# Side-chain changes in a minibinder against flavodoxin

The target is flavodoxin from Negativicoccus succinicivorans.

Target sequence: MAKPLIVYFSKTGHSKQLARLAQTLVGGDLCELNLVARYPENYILSVMRSGASLIAGELPKLRQIPDISAYREILLCYPLWWWELPTPVMRFLHDVDTTGKTIYPICSCGGGGLGKSVKRIRKLAPYAAVQKGIFIREADTNNKTAAESLAAYLAPLGK

Starting binder sequence: DPDDFVLFKYNAEKDSLLGLEVRDGKLIVVLFKKGDDKNDGEVFAAIIPYDPSLDLRSGSFSFEFDGVTYSISDFKEVSDEEFERKLRELGKI

In silico complex, binder last:
């Protein structure tokens, strides 16, 4: 009964690849975070608008707030933007009740690692058991190195 | 909107990146400044009314973040690809 919910936000597909890989490794249900107001097609422009929104203290609205009540483990797959958790993921954590959940952060990045993302998740989910997090470089999200690292990271899940 | 545009700029001396977007009559300014050894870079942003008389490519527009004044003339325009590459090199994406 310990199927995880795999929540992801992805612009270039790397975080989606990690979410699908995690599903292959540990099972569970996929949930994409979709914004009411979509980001532009240009990747860097999307990152800039997210940065401006972050500084303004504004969280984008999600089309649907996922019901997480049936899940004990939540995997969060997301890119690193501005050294931070992207604001769509912040909106998700703001709008759901993560009390008593175990959260596994899974970050795709160009070179920045986890940045401040896990610290932000802990702040937004103070009553969840937030794990240490893992980062996978964008170049590796579709190869064996990612699979091996992610499998090791997710090994405690389902015990 | 046909009047919307974006500029990506880089200051090699300060290793700083500047994004300028004009959208819906507003100017969005995002500055990334390199941090210390621990990738503690700083991001500053402002949203202000857009003044079409400004020459954002080579003009005298200036702005201030955290007590430091920045001038557009100190930044050179770069392509989307170069800006993205620099952001990755600095660990911001």
């Amino acid at each position: 009964m310990a199927k995880p919910l795999i929540v992801y936000f992805s612009k270039t597909g790397h975080s989606k690849q990690l979410a699908r890989l995690a599903q292959t490794l540990v099972g569970g249900d996929l949930c994409e975070l979709n914004l009411v107001a979509r980001y532009p097609e240009n990747y860097i422009l999307s990152v800039m608008r997210s940065g401006a929104s972050l500084i303004a203290g504004e969280l984008p609205k999600l089309r649907q707030i996922p019901d997480i009540s049936a899940y004990r483990e939540i995997l969060l797959c997301y890119p690193l933007w501005w050294w931070e958790l992207p604001t769509p993921v912040m909106r998700f954590l703001h709008d759901v009740d993560t009390t008593g959940k175990t959260i596994y952060p899974i970050c795709s990045c160009g070179g920045g690692g986890l940045g401040k993302s896990v610290k932000r998740i802990r702040k937004l989910a103070p009553y969840a058991a937030v794990q240490k997090g893992i980062f996978i470089r964008e170049a590796d999200t579709n190869n064996k190195t990612a699979a091996e690292s992610l499998a090791a990271y997710l090994a405690p899940l389902g015990k | 909107d046909p009047d919307d545009f974006v500029l990506f700029k880089y200051n090699a001396e300060k290793d700083s990146l500047l994004g300028l977007e004009v959208r819906d009559g507003k100017l969005i300014v995002v500055l990334f400044k390199k941090g210390d050894d621990k990738n503690d870079g700083e991001v500053f942003a402002a949203i202000i009314p857009y003044d079409p008389s400004l020459d954002l490519r080579s003009g005298s527009f200036s702005f201030e973040f955290d007590g430091v004044t920045y001038s557009i003339s100190d930044f050179k325009e770069v392509s989307d690809e170069e800006f993205e590459r620099k952001l990755r090199e600095l660990g911001k994406i």

Every structure here is a computed model, and every binding outcome is a prediction rather than a measurement.

1. What does V43L do to the starting design? The binder's V43, on strand 4, rests against the target's W82. With leucine there, the variant ranks far better and becomes the baseline. L43 keeps W82 and also reaches the target's G51 and I55, so the longer side chain probably fills hydrophobic space that valine leaves open. A backbone hydrogen bond from binder I93 to target G111 is lost.

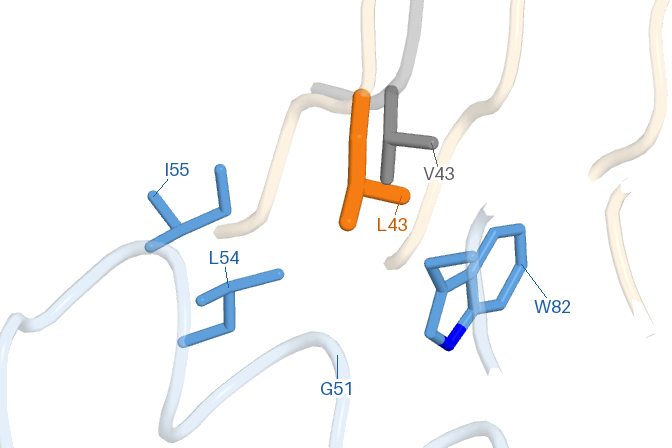
V43L, with the old side chain in gray, the new one in orange, and target residues G51, L54, I55 and W82 in blue. These views use one predicted model apiece and draw its polar contacts as dashes; the description keeps to bonds found in a majority of the models.

2. How does D80E/K92V fare? On the binder's helix, D80 hydrogen-bonds to target N42, while loop residue K92 lies against target W82 and W83 and bonds to their backbones. Predicted binding is stronger, and both mutations join the baseline. E80 keeps the N42 bond and adds target I44; V92 still touches both tryptophans but bonds only to W82. Elsewhere, binder V6 meets target L45, binder F32 and G91 engage W83, and binder E84 leaves target Y43. Better packing may explain the gain, though neither mutation can be credited alone.

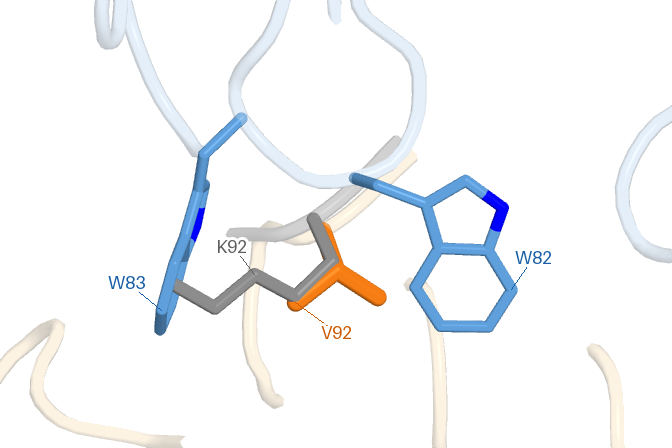
K92V beside the target's W82 and W83.

3. Does I28T/E80I make a difference? The binder's I28, on strand 3, only grazes target R49 and A52, and its E80 contacts target N42 and I44. The variant ranks about the same, so the baseline stays. T28 still brushes A52, and I80 keeps I44 without the hydrogen bond to N42, which suggests that this bond is dispensable.

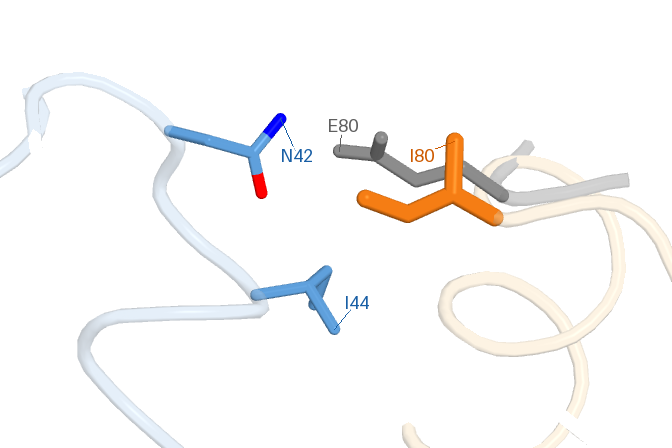
E80I with target residues N42 and I44.

4. What happens when E21K reverses a charge? On the binder's strand 2, E21 leans on target L45 and forms a salt bridge with target R49. Predicted affinity is far lower, and glutamate is retained. The binder adopts a different pose, with K21 against target M48. A likely cause is that attraction to R49 turns into repulsion, in a spot where the binder's R23 already puts a positive charge nearby.

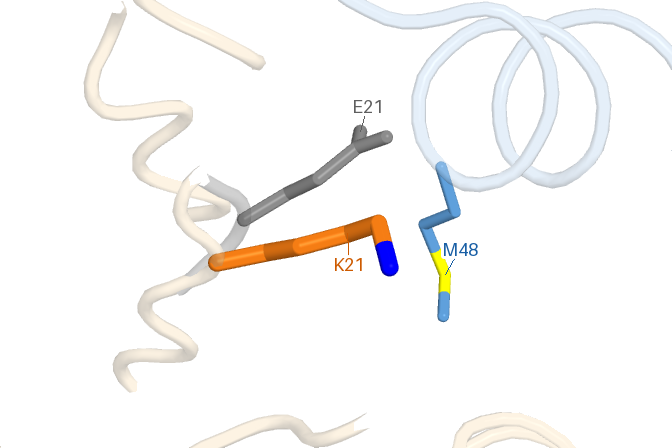
E21K near target M48, with the old binder laid onto the new pose.

5. What comes of F8E/E80M? The binder's F8, on strand 1, covers target I44 and M48, while its E80 bonds to target N42 and touches I44. This variant ranks far worse and is dropped. E8 has no lasting contact, M80 lies against target I44 and L45, and binder V6, V30 and A45 lose some packing. Since position 80 accepted isoleucine earlier, the likelier cause is replacing a ring with a charge beside a hydrophobic patch, although F8E is not tested alone.

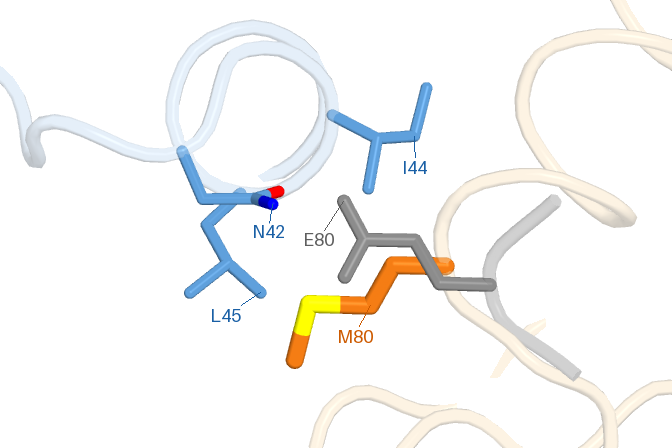
E80M among target residues N42, I44 and L45.

6. How does the interface respond to V30Y? The binder's V30, on strand 3, sits against target M48 and W82. Predicted binding is weaker, so valine stays. Y30 holds M48 but loses W82, binder V6 leaves target L45, and binder A45 leaves target I55, although binder I93 regains its bond to target G111. The large ring may push the surrounding surfaces out of register.

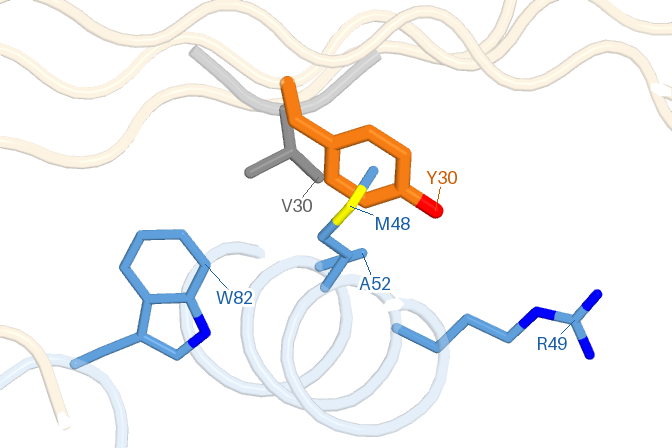
V30Y with the target's M48, R49, A52 and W82.

7. Does D40S change anything? D40 lies in a binder loop and only skims target W83. Predicted affinity is essentially unchanged, and the mutation is not kept. Serine makes the same glancing contact, so the charge here seems to contribute little.

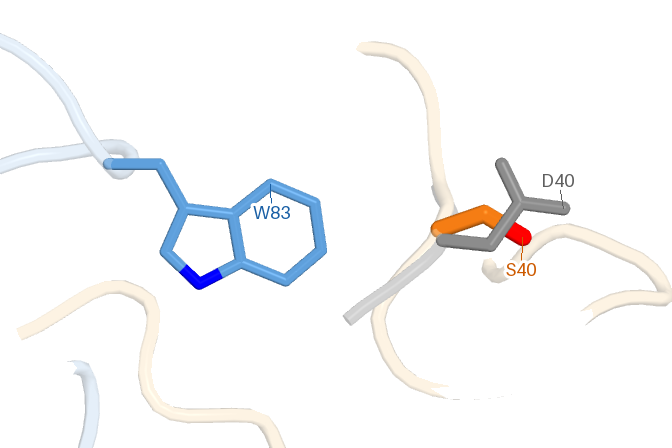
D40S next to target W83.

8. What about trimming strand 3 with I28V? The binder's I28 lies at the fringe of target R49 and A52. The variant ranks level with the baseline, which stands. Valine brushes the same residues, consistent with a peripheral position that also tolerated threonine in the earlier pair.

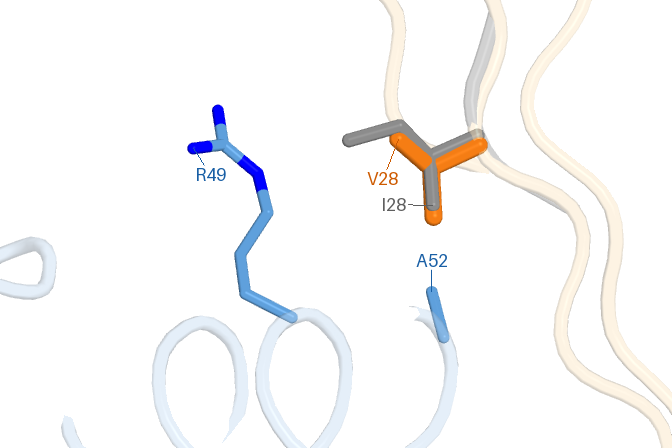
I28V alongside target R49 and A52.

9. What does I93Y do at the end of the chain? The binder's I93 nestles against target V47 and W81, and its backbone bonds to that of target G110. Predicted binding is much weaker, and isoleucine remains. Y93 preserves W81 and the G110 bond but trades V47 for target Y43 and I44. The long, flat side chain may be unable to settle beside V47 as an aliphatic one does.

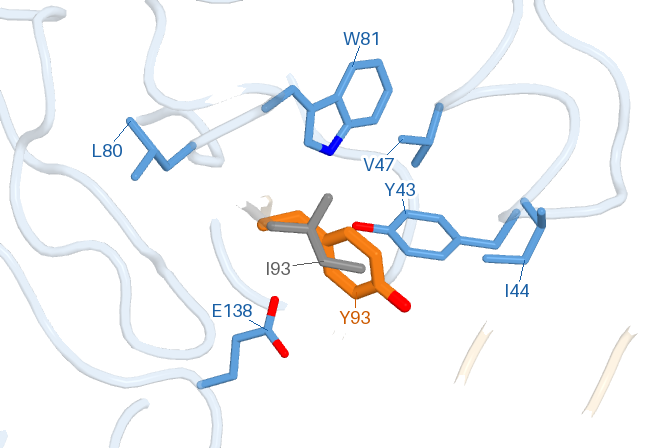
I93Y amid target Y43, I44, V47, L80, W81 and E138.

10. Where does V6W/N39V land? The binder's V6, on strand 1, touches target L45, and its loop residue N39 touches target W83. The ranking hardly moves, and neither mutation is carried forward. W6 still meets L45, while V39 only grazes target W83 and K116. Both changes appear tolerated, though opposing effects could be cancelling.

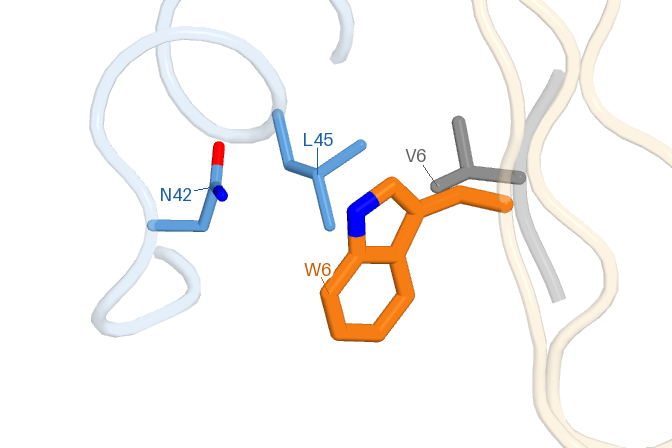
V6W near the target's N42 and L45.

11. And what of V6L on its own? The baseline again has binder V6 against target L45. With leucine, predicted affinity is lower, so the variant is set aside. L6 contacts target M48 instead of L45. Size alone is an unlikely explanation, because the larger tryptophan was tolerated alongside N39V; losing L45, which both valine and tryptophan touch, fits better.

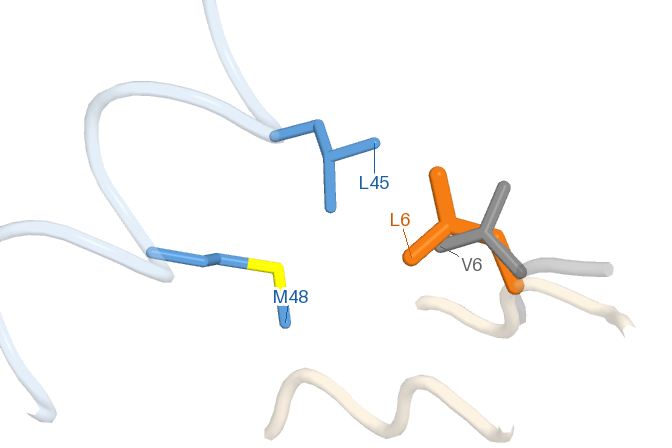
V6L with target L45 and M48.

12. What follows when F32T removes a ring from strand 3? The binder's F32 lies against target W82 and W83. The variant ranks better and becomes the new baseline. T32 keeps only W82, and binder N39 gains a hydrogen bond to the backbone of target G112. The smaller, more polar side chain may give the neighboring binder loop room to settle against the target.

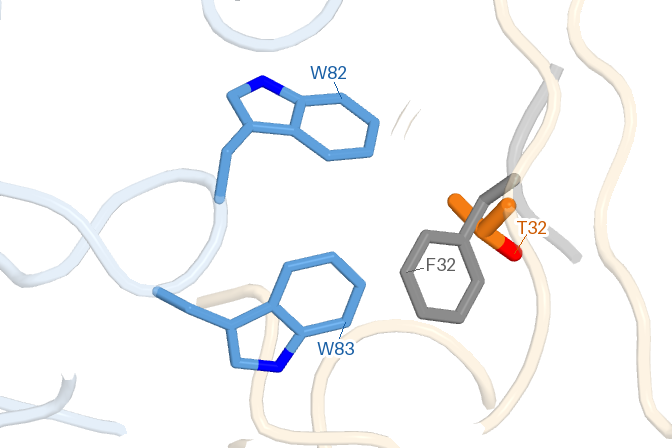
F32T beside target W82 and W83.

13. How does L43A/I93F compare? The binder's L43 spans target G51, I55 and W82, while its I93 touches target V47 and bonds to the backbone of target G110. The pair ranks far worse and is discarded. The modelled binder has no reliable placement, so new contacts cannot be read. Alanine probably gives up the reach that favored leucine, and phenylalanine may share tyrosine's difficulty, but their effects cannot be separated.

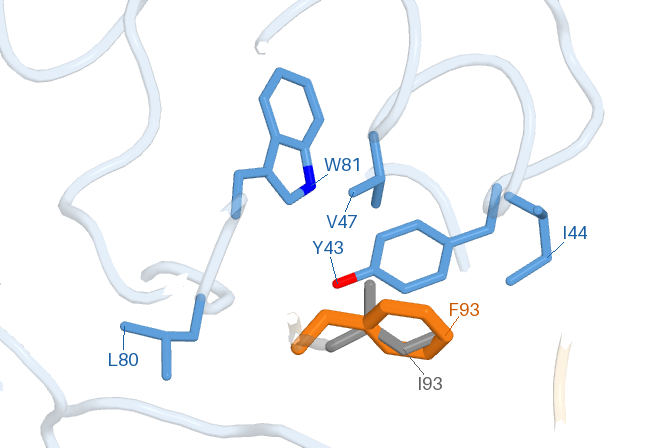
I93F with target Y43, I44, V47, L80 and W81.

14. Does branching matter in I93L? The binder's I93 meets target V47 with its side chain and target G110 with its backbone. Predicted binding is about as strong as before, and the baseline is unchanged. L93 keeps both contacts and adds backbone bonds to target G111 and G112, while binder N39 loses its G112 bond. Either aliphatic shape seems adequate, perhaps because both reach V47.

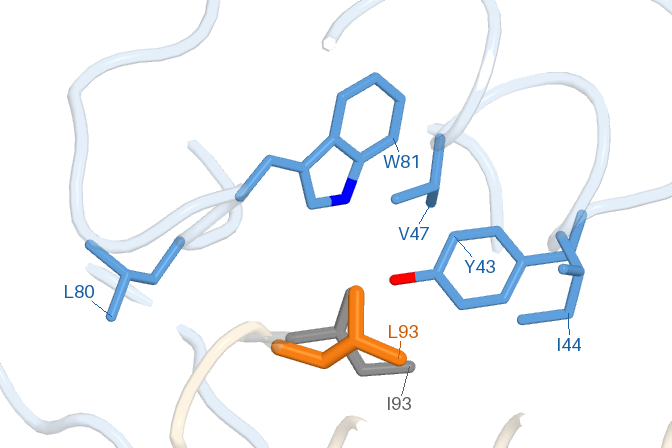
I93L among the target's Y43, I44, V47, L80 and W81.

15. What is the effect of F8Y/E42T? In this baseline, binder F8 rests on target I44, and binder E42, on strand 4, just skims target W83. Predicted affinity holds steady, and the pair is not adopted. Y8 covers target I44 and M48, and T42 stays marginal. Binder V6 also picks up M48, and binder V92 a backbone bond to W83. Unlike glutamate, tyrosine preserves the ring at position 8, which probably explains its acceptance.

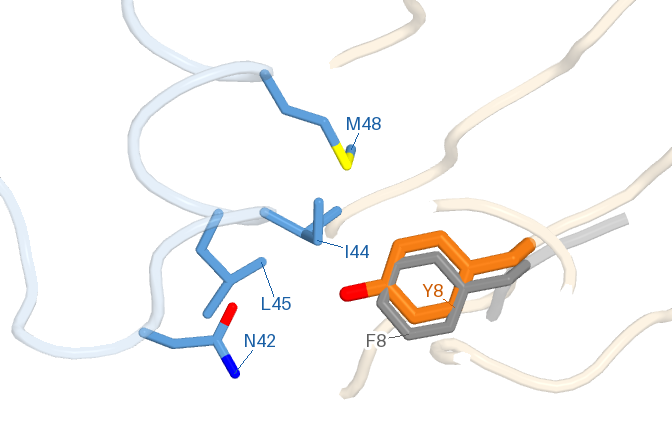
F8Y with target N42, I44, L45 and M48.

16. Does K38Y register at the interface? K38 is a binder loop residue with no persistent target contact. The variant ranks much like the baseline, so lysine stays. Tyrosine finds no steady partner either. The bond from binder N39 to target G112 disappears at no evident cost, hinting that this bond alone does not explain the gain from F32T.

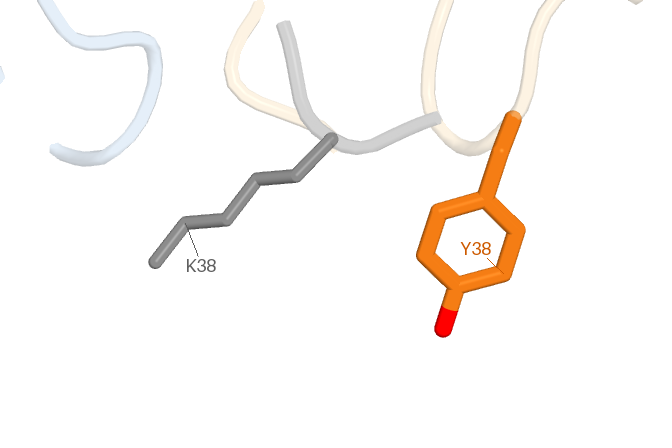
K38Y, with the old binder laid onto the new pose and no target residue close enough to draw.

17. What happens when G91L adds a side chain to the binder's terminal loop? G91 hydrogen-bonds through its backbone to target W83. There is no clear change in predicted binding, and glycine is retained. L91 keeps that bond and lies against target G111 and G112, while binder N39 loses its bond to G112. The added contact evidently brings no net benefit.

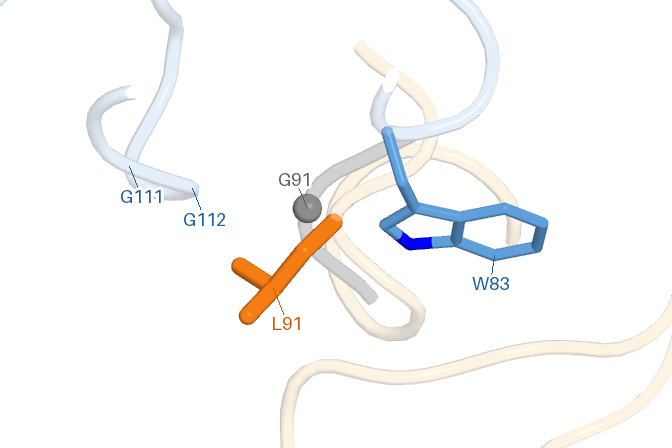
G91L beside target W83, G111 and G112.

The best design overall is variant 12, which carries F32T/V43L/D80E/K92V. It ranks far better than the start, and its interface is predicted with confidence.

Final binder sequence: DPDDFVLFKYNAEKDSLLGLEVRDGKLIVVLTKKGDDKNDGELFAAIIPYDPSLDLRSGSFSFEFDGVTYSISDFKEVSEEEFERKLRELGVI

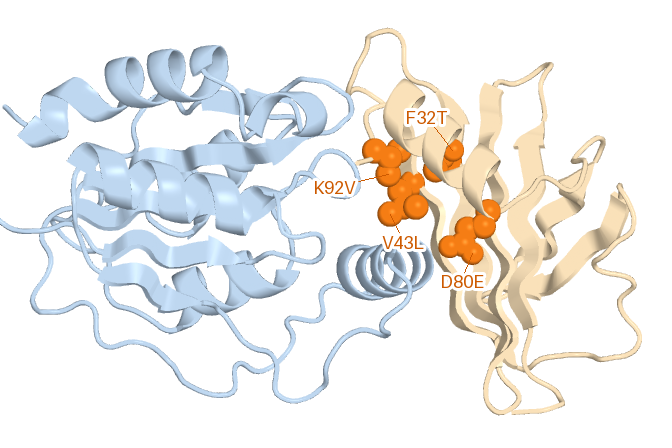
The whole final complex, with the target in pale blue, the binder in pale orange, and side chains that differ from the start as orange spheres.

The predictions favor a binder that covers the target's hydrophobic helix face, from I44 to I55, together with its W82 and W83 loop. The clearest preference is for leucine at binder position 43, long enough to bridge I55 and W82. Binder position 8 suits an aromatic ring over target I44, and position 93 suits isoleucine or leucine against target V47. Valine serves well at binder positions 6 and 30, and threonine is preferred to phenylalanine at 32.

Among polar contacts, the models favor glutamate at binder position 21, opposite target R49, and the binder's last residues lay their backbone along target W82, W83 and G110. Binder E80 and V92 are favored as a pair, whereas positions 28, 38, 40 and 91 look indifferent to the changes tried. The binder mutations to avoid, by these predictions, are lysine at 21, tyrosine at 30 or 93, and leucine at 6. A negative charge at 8, alanine at 43 and phenylalanine at 93 are also suspect, though each appears only alongside another mutation.